# Reading an antibody interface with an FHA domain, mutation by mutation

The target, an FHA domain-containing protein from Corynebacterium: MQRELHLISPAGNSIIVRPGQQLVAGRDGDFPLAPEDASMHRHFLRFWQQEDNWMVSNVGSFLAAELSSPRSRTNGPIRLVPQSTAAIPEGTSMLCFTTPSGSYELTVTRSQP

The starting antibody Fv: VH: QVQLLESGAELARPGASVKLSCKASGYTFTDSNMQWVRQRPGQGLEWIGAIRLFTGVIRYSQKFKGKATLTADTSSSTASMQLSSLASEDSAVYYCARENLIVDYWGQGTSVTVSS VL: DIQMTQSPSSLSASLGGKVTITCKANQDIMRELAWYQHKPGKGPRLLIYYASNLHSGISSRFSGSGSGRDYSFSISNLEPEDAATYYCLQESNYPLTFGGGTKLEIK

Backbone model:
């Protein structure tokens, strides 16, 4: 079972999401993303566990994100449209997203067994 | 099921303070935010402030800075709002409302009456 | 601060009919808008979130639409239980702001 999830924001701030916790990232979320960008949703990405997997859901109303992992053999970017969910691969992945005001990258690291 | 149970009606004198409580059940309290809203007689809904329970970050409407103080006790799943220096203008129904990504469930409201 | 202009302030309609209520924001709110039903002695009830999504357990007689600054909300096939005051709420930015409300009477 994956123990924890490590997030690094575009600004370089980090947080650990522990097993059984969830975390909402956004302009005014549990973990700030682009807090000075009025086009960023207050609540954009939700990180949570489903059984043994870490999941990310787009909980916003408009913006999309792309999940990519350089180490995955099947690692074409996954487009994460509003209200959709994806599993986070083991290792380091990136969530990329663009607002009318800018482009951003959130680093997501899931430790290997 | 989600429930928000607010404390009972308050009758207060001008200048006093009251503390309103909102007890949550049916969900993980710290996975959400608590919003506070009031409705004065014959008026619409008016936002007071919010507490993000995971981080403890609090936001206030400019109008209510210095008037309202938001707190929470995670061990009892209870959010509270203290209203200080009460005046007749503070007579209203006060609501707590859960924000789980969106504001989805509301308490029944607490009536506060300020009279001499 | 985001201002929400809700219209009309009151309306009266017949059973089985349809009504439409509008909210206009003074800036783009990215569809972060909700609609609530409020009856005396009760807390507001969420009907529509993110402009057009029906909340769990809410009848499909309720609908919402819009984007940017302009949003609308409709009730079709009106029933007596629909008599209430309706509010929009923008959730895009603090301070959260409500429309002025619409009191719906059923004749």
């Amino acid at each position: 079972m994956q123990r924890e999830l490590h997030l690094i924001s575009p600004a370089g701030n980090s947080i650990i999401v522990r097993p059984g916790q969830q975390l909402v990232a956004g302009r005014d979320g549990d973990f700030p993303l682009a807090p000075e960008d009025a086009s960023m949703h207050r609540h954009f990405l939700r990180f949570w566990q489903q059984e043994d997997n870490w999941m990310v859901s787009n909980v916003g109303s408009f913006l999309a994100a792309e999940l990519s992992s350089p180490r995955s053999r099947t690692n074409g970017p996954i487009r994460l449209v509003p209200q959709s969910t994806a599993a986070i691969p083991e290792g380091t992945s990136m969530l990329c997203f663009t607002t009318p005001s800018g482009s951003y990258e959130l680093t997501v690291t899931r430790s290997q067994p | 099921q989600v429930q928000l149970l607010e404390s009972g009606a308050e009758l207060a004198r001008p200048g006093a303070s009251v503390k309103l409580s909102c007890k949550a059940s049916g969900y993980t309290f710290t996975d959400s935010n608590m919003q506070w809203v009031r409705q004065r007689p014959g008026q619409g809904l008016e936002w007071i402030g919010a507490i993000r329970l995971f981080t403890g970050v609090i936001r206030y409407s400019q109008k209510f800075k210095g008037k309202a103080t938001l707190t929470a006790d995670t061990s009892s799943s209870t959010a509270s709002m203290q209203l200080s220096s009460l005046a007749s203008e503070d007579s209203a129904v006060y609501y707590c409302a859960r924000e789980n990504l969106i504001v989805d469930y509301w308490g029944q409201g607490t009536s506060v009456t300020v009279s001499s | 601060d985001i201002q929400m202009t809700q219209s009309p302030s009151s309306l009266s309609a017949s059973l089985g009919g349809k009504v439409t209520i509008t909210c206009k924001a003074n800036q783009d709110i990215m569809r972060e808008l909700a609609w609530y039903q409020h009856k005396p002695g009760k807390g507001p009830r969420l009907l529509i979130y993110y402009a057009s999504n029906l909340h769990s357990g809410i009848s499909s007689r309720f609908s919402g639409s819009g984007s940017g600054r302009d949003y609308s909300f409709s009730i079709s096939n009106l029933e007596p239980e629909d008599a209430a005051t309706y509010y929009c709420l923008q959730e895009s930015n603090y301070p959260l702001t409500f429309g002025g409300g619409t009191k719906l009477e059923i004749k």

The site is mostly loops: Q22, R27 to D30, A38 to H43 and V59 to F62, plus V24 on a strand. It mixes acidic, basic and nonpolar side chains. Antibody residues are always marked heavy or light and numbered sequentially along each chain; unmarked residues are the target's.

All structures and binding outcomes here are computed, and none is measured. Each round is compared with the working design, the best so far.

## Heavy D31->I / heavy E99->D / light E91->D

What happens when two glutamates shorten and an aspartate turns nonpolar? Predicted affinity is far lower, with no reliable pose. Originally, heavy D31 touches Q22, heavy E99 forms a salt bridge with R42, and the light E91 backbone hydrogen-bonds to R42. Aspartate at heavy 99 may fall short of R42, though no mutation can be blamed individually.

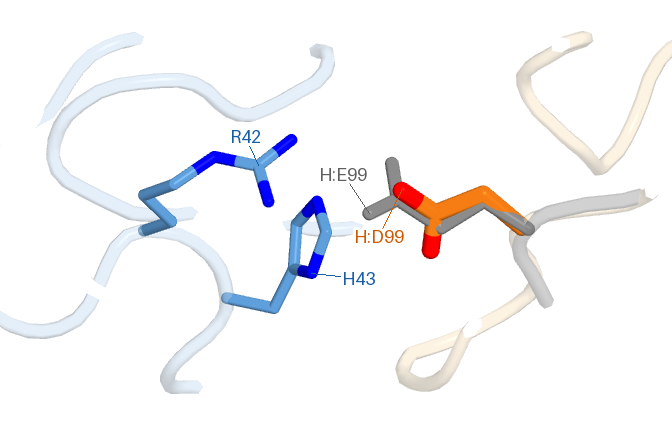
Heavy E99->D overlaid on the earlier pose near R42 and H43, with the old side chain gray, the new one orange and target residues blue. Each close-up shows one of several predicted models, with close polar atoms joined by dashes; only those that persist from model to model count as bonds in the text.

## Light S92->D

Does an acid beside R27 help? It is predicted to be neutral. Aspartate keeps serine's backbone hydrogen bond to R27 and adds a salt bridge, perhaps gaining only enough to pay for shedding water. Serine stays.

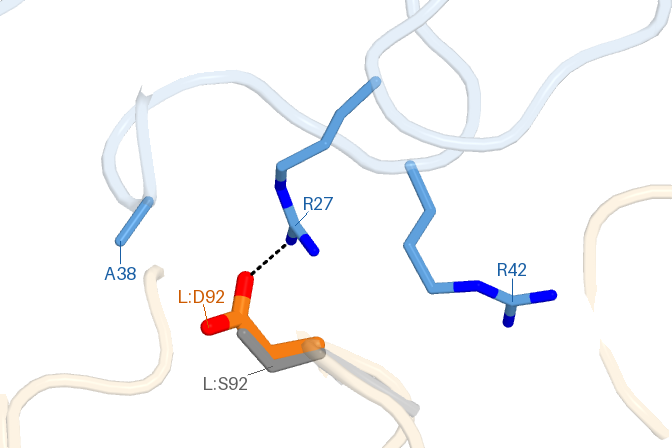
Light S92->D with R27, A38 and R42.

## Heavy R52->V / light E32->V / light N93->Q

How do two valines and a longer amide fare? The combination is predicted to be severely damaging, and its pose is uncertain. Heavy R52 pairs with D30 and hydrogen-bonds to H43 and the D28 backbone, while light E32 bonds to H41 and light N93 to R27. Valine side chains cannot make such bonds, which may explain the loss.

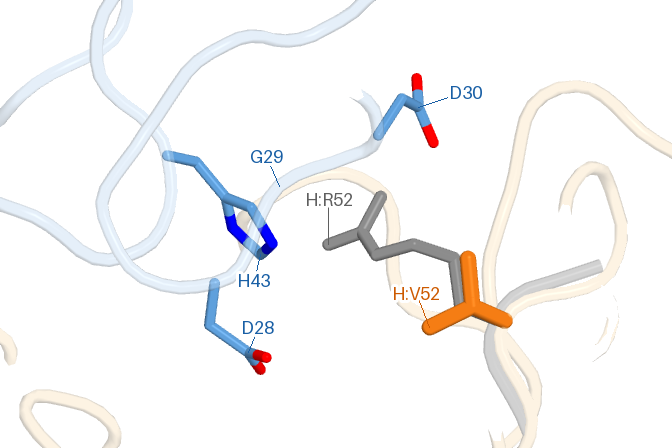
Heavy R52->V overlaid on the earlier pose near D28, G29, D30 and H43.

## Heavy T55->F

Would a ring serve better against D30? This variant is expected to be a weaker binder. Both side chains rest on D30, so the contacts explain little. A bulky nonpolar ring may simply be a poor neighbor for a carboxylate.

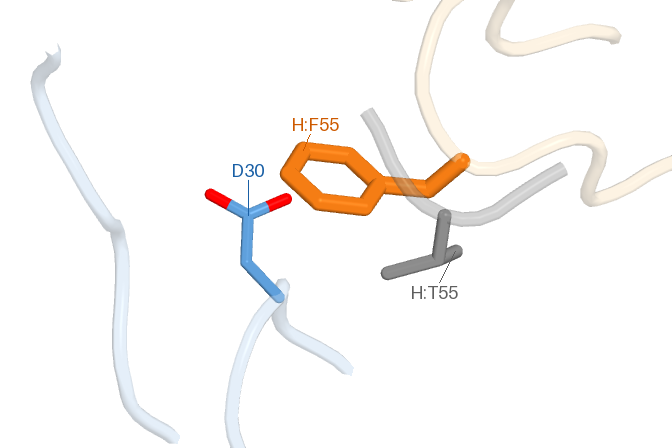
Heavy T55->F beside D30.

## Heavy R52->Q / heavy F54->I

What if CDR-H2 gives up a charge and a ring? The pair is predicted to be tolerated, without gain, and is not kept. Glutamine hydrogen-bonds to D28, losing arginine's D30 salt bridge but also its closeness to the like-charged R42. Isoleucine only grazes D30, where phenylalanine lay against L23 and D30. Lost attraction and relieved repulsion may cancel.

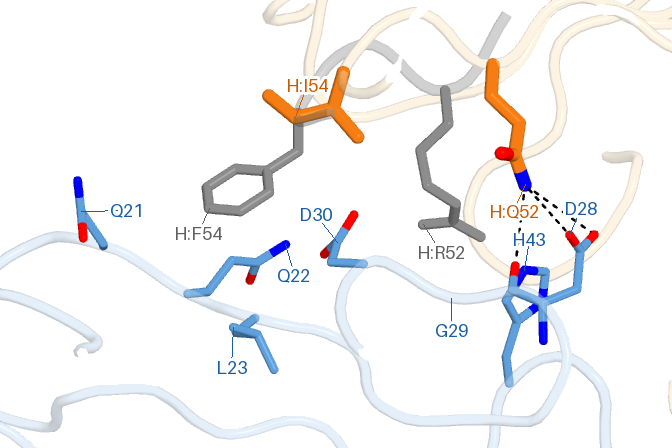
Heavy R52->Q / heavy F54->I with L23, D28, G29, D30 and H43.

## Heavy D31->E / heavy L101->D / light Y94->K

Can the interface take more charged side chains? Predicted affinity is much lower, and no convincing pose emerges. Heavy L101 normally nestles against V24, H43 and V59, an unpromising place for a carboxylate. Light Y94 contacts D28 and R42, so lysine there might repel the arginine. Either could outweigh lengthening heavy D31 near Q22.

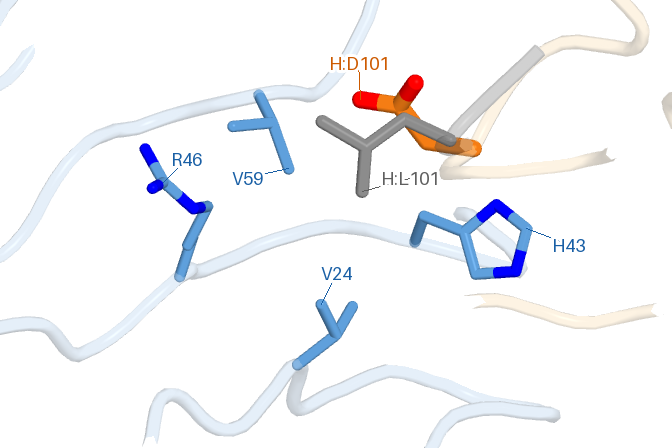
Heavy L101->D overlaid on the earlier pose near V24, H43 and V59.

## Heavy R52->Y / heavy F54->L / heavy L101->M

Are uncharged replacements any gentler? These are predicted to be strongly deleterious. Tyrosine keeps the hydrogen bonds to D28 and H43 but forfeits the D30 salt bridge, and leucine preserves the packing on L23 and D30. Methionine leaves H43 and reaches R46. Since round 5 survives losing that salt bridge, heavy 101 is a plausible suspect.

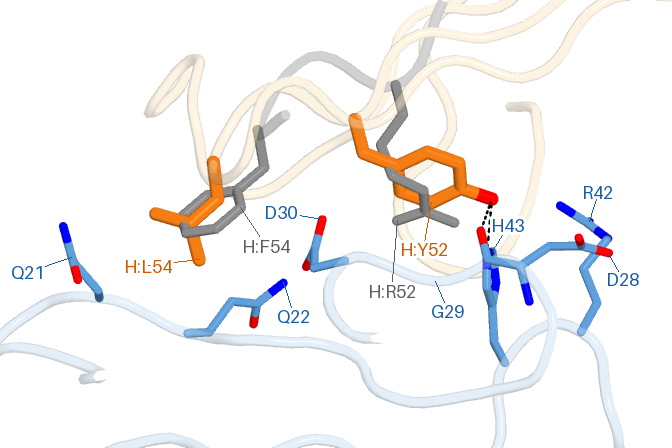
Heavy R52->Y / heavy F54->L with D28, G29, D30 and H43.

## Heavy F54->Y / heavy E99->Q / light Y50->N

What follows from adding a hydroxyl and two amides? A far weaker binder is expected, with no dependable pose. Heavy F54 starts against L23 and D30, and light Y50 against the V59 to S61 loop, which asparagine may not reach. Glutamine at heavy 99 cannot form the R42 salt bridge, making that charge a likely contributor.

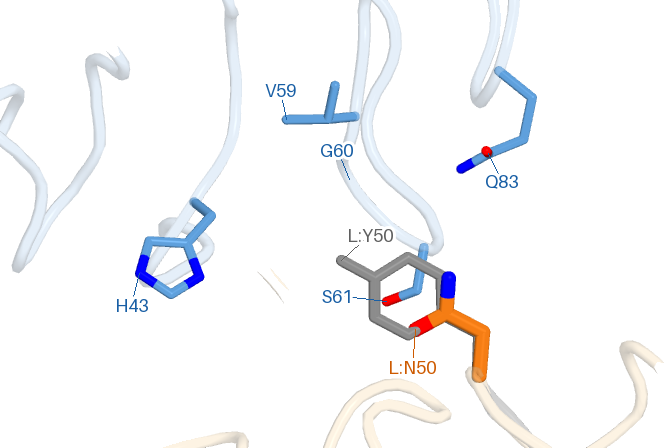
Light Y50->N overlaid on the earlier pose near V59, G60 and S61.

## Heavy R52->K / light S92->M / light L96->P

How does lysine do alongside methionine and proline? Predicted affinity is lower. Lysine pairs with D28 instead of D30, and methionine keeps the backbone bond to R27. Proline loses leucine's faint contact with R42, and light Y94 stops packing there too. Poorer enclosure of R42 may be part of the cost.

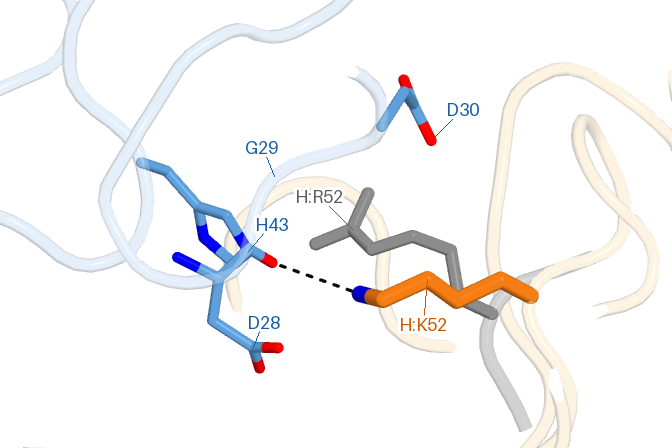
Heavy R52->K with D28, G29, D30 and H43.

## Heavy F54->R

What does a positive charge do at heavy 54? It is predicted to be beneficial, and this becomes the working design. Arginine replaces packing on L23 and D30 with a D30 salt bridge, probably a better match for that acid. Heavy R52 also loses its H43 bond and its like-charge encounter with R42, while light N93 gains a bond to the A38 backbone.

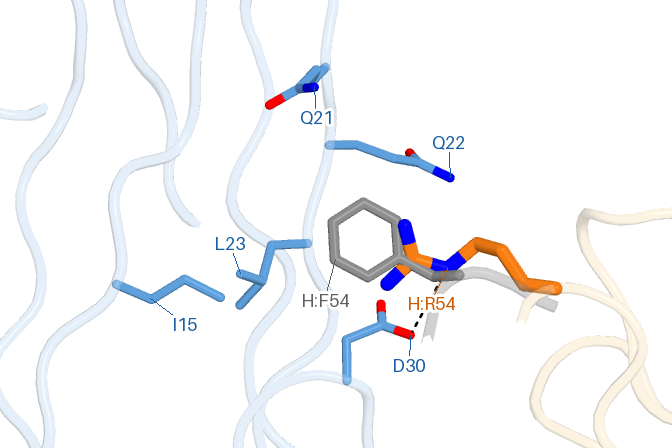
Heavy F54->R with Q22, L23 and D30.

## Heavy N33->Y / light N93->Y

Is there room for two tyrosines? Predicted affinity is higher, and both are carried forward. Heavy N33 hardly reached R42, whereas tyrosine hydrogen-bonds to D28, R42, H43 and the G29 backbone. Light Y93 trades the R27 hydrogen bond for packing on R27 and A38, keeping the A38 backbone bond. Greater reach plausibly helps, though the credit cannot be divided.

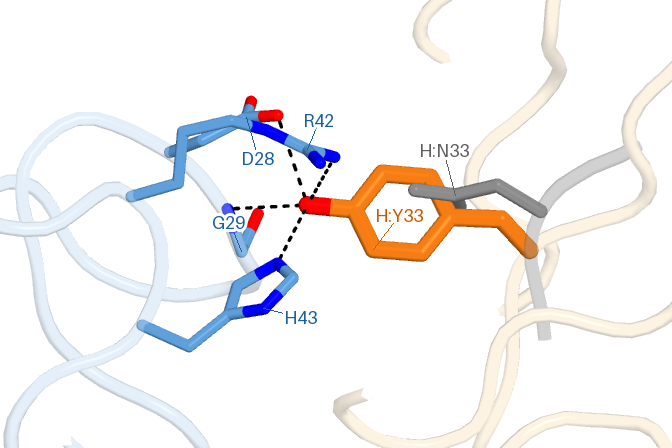
Heavy N33->Y with D28, G29, R42 and H43.

## Heavy T55->H / heavy L101->F

Will rings also fit at these positions? They are predicted to be highly damaging. Histidine loses threonine's slight touch on D30. Phenylalanine still meets V24, H43 and V59 and extends to R46, but its backbone bond to H43 goes, as does the heavy Y33 bond to R42. The extra bulk may displace neighboring contacts.

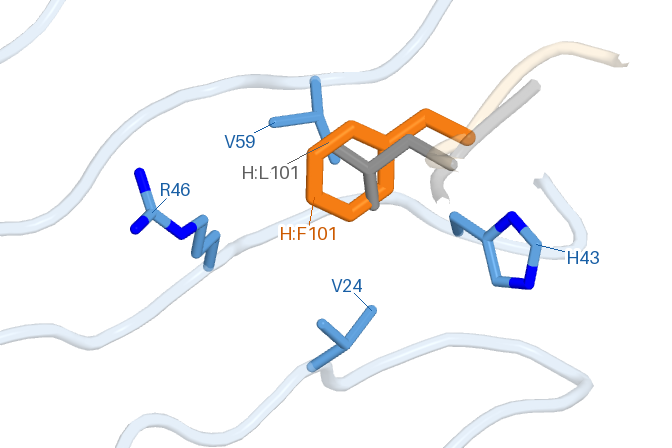
Heavy L101->F with V24, H43, R46 and V59.

## Heavy L101->Q / light E91->Q / light S92->W

What about two glutamines and a tryptophan? The result is expected to be a weaker binder. Both light positions keep their backbone bonds, and tryptophan spreads over S39 to H41 and F62. However, light M30 loses S39 and H41, and heavy Q101 loses V24 and the backbone bond to H43. The added surface may largely replace existing packing.

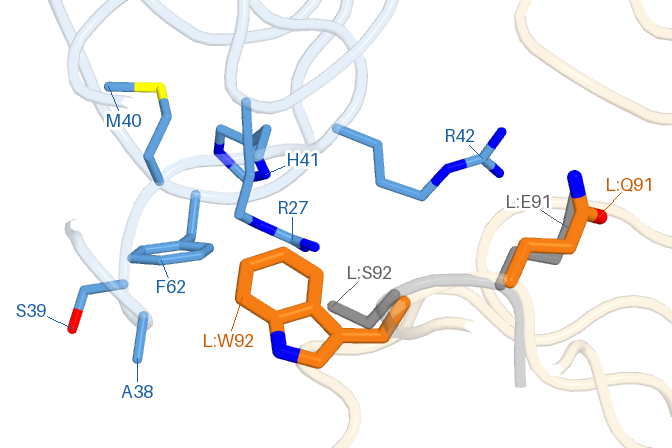
Light S92->W / light E91->Q with R27, S39, M40, H41, R42 and F62.

## Heavy S32->T / light Y50->R / light L96->F

How do a threonine, an arginine and a phenylalanine combine? They are predicted to be advantageous and enter the working design. Heavy 32 has no stable target contact either way. Light R50 keeps the bond to the V59 backbone but loses packing on S61. Light F96 lies against R42, which leucine only brushed. A ring against this cation may explain the gain, even as light E32 loses its H41 bond, but it is not tested alone.

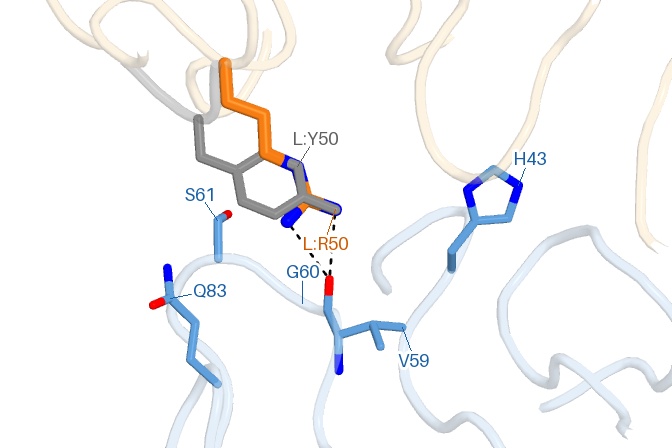
Light Y50->R with V59, G60 and S61.

## Heavy Y33->I / heavy R54->F

What if two earlier additions are replaced? The pair is predicted to be neutral, and the working design stands. Isoleucine gives up tyrosine's hydrogen bonds, and phenylalanine touches D30 without a salt bridge. Heavy R52 regains the D28 backbone, which may compensate, but the contacts do not fully explain the tie. Neither replaced residue appears indispensable here.

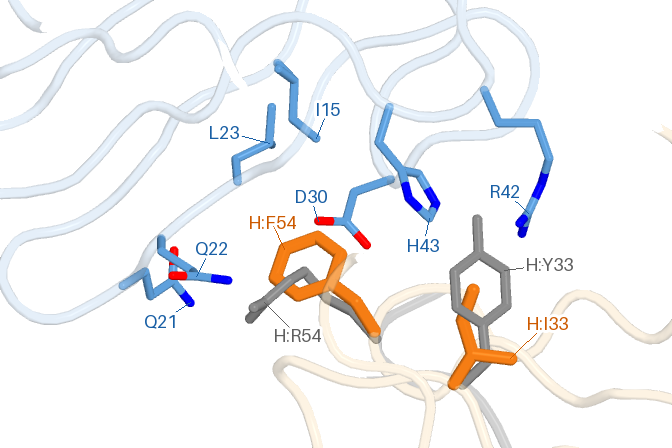
Heavy Y33->I / heavy R54->F with Q22, D30, R42 and H43.

## Heavy R59->Y / heavy E99->L / light Y94->Q

Can D28 and R42 take different partners? Predicted affinity is drastically lower, and the pose cannot be trusted. The mutations remove the charges that pair heavy R59 with D28 and heavy E99 with R42, plus light Y94, which bonds to both target residues. Losing this network together is the likely cause.

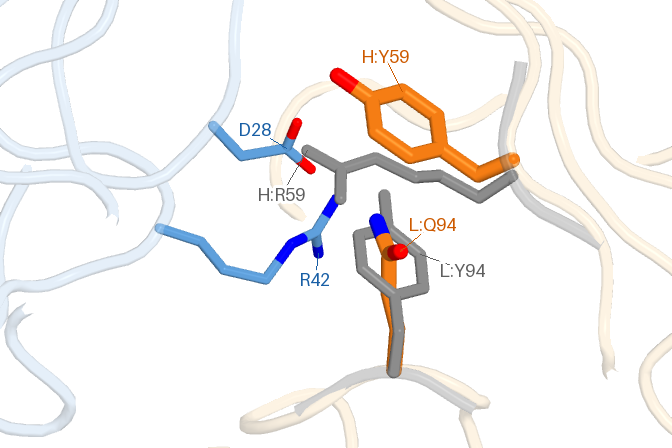
Light Y94->Q / heavy R59->Y overlaid on the earlier pose near D28 and R42.

## Heavy R52->K / light Y93->N / light F96->Y

Do lysine, asparagine and an added hydroxyl suit the working design? A much weaker binder is expected. Lysine keeps the D30 salt bridge, and light Y96 adds a hydrogen bond to R42. Light N93 regains its R27 bond but loses the ring's packing and the A38 bond, while heavy Y33 loosens on the D28 side chain. These changes only partly account for so large a drop.

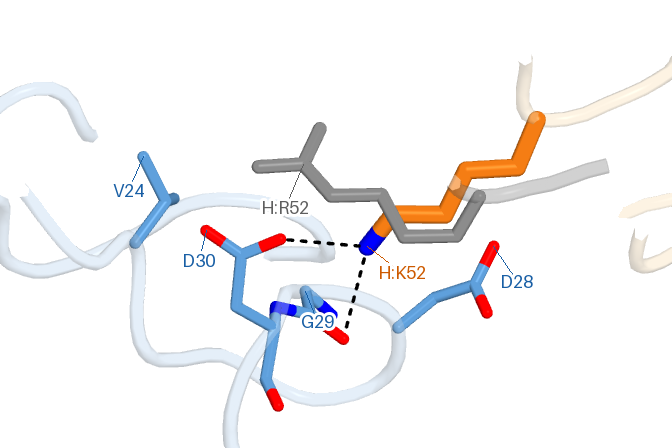
Heavy R52->K with D28, G29 and D30.

## What the target wants

The best design comes from round 14 and carries heavy S32->T / heavy N33->Y / heavy F54->R / light Y50->R / light N93->Y / light L96->F. Its modelled interface is confident, and its predicted affinity is far higher than the starting antibody's.

Its sequence: VH: QVQLLESGAELARPGASVKLSCKASGYTFTDTYMQWVRQRPGQGLEWIGAIRLRTGVIRYSQKFKGKATLTADTSSSTASMQLSSLASEDSAVYYCARENLIVDYWGQGTSVTVSS VL: DIQMTQSPSSLSASLGGKVTITCKANQDIMRELAWYQHKPGKGPRLLIYRASNLHSGISSRFSGSGSGRDYSFSISNLEPEDAATYYCLQESYYPFTFGGGTKLEIK

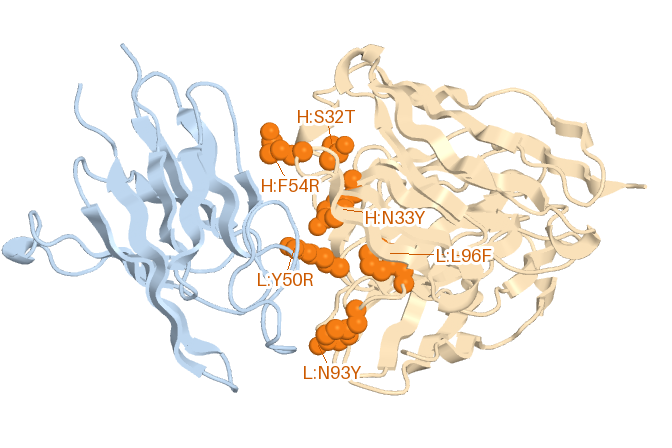
The final complex, with the target pale blue, the antibody pale orange and side chains changed from the start as orange spheres.

The predictions favor surrounding R42 with glutamate at heavy 99, tyrosine at light 94 and phenylalanine at light 96. They favor arginines facing the acidic loop, with heavy 59 at D28 and heavy 52 and 54 at D30, although the latter two can be replaced in some combinations. Tyrosines suit heavy 33, where isoleucine is also tolerated in one pairing, and light 93, against R27 and A38. Leucine at heavy 101 fits V24, H43 and V59. Light 91 and 92 bind through their backbones, and light R50 holds the V59 backbone.

The predictions argue against rings at heavy 55 and against replacing heavy E99, heavy L101 or light Y94, although those three are only ever changed alongside other residues. An extra salt bridge or a larger contact patch does not by itself raise predicted affinity.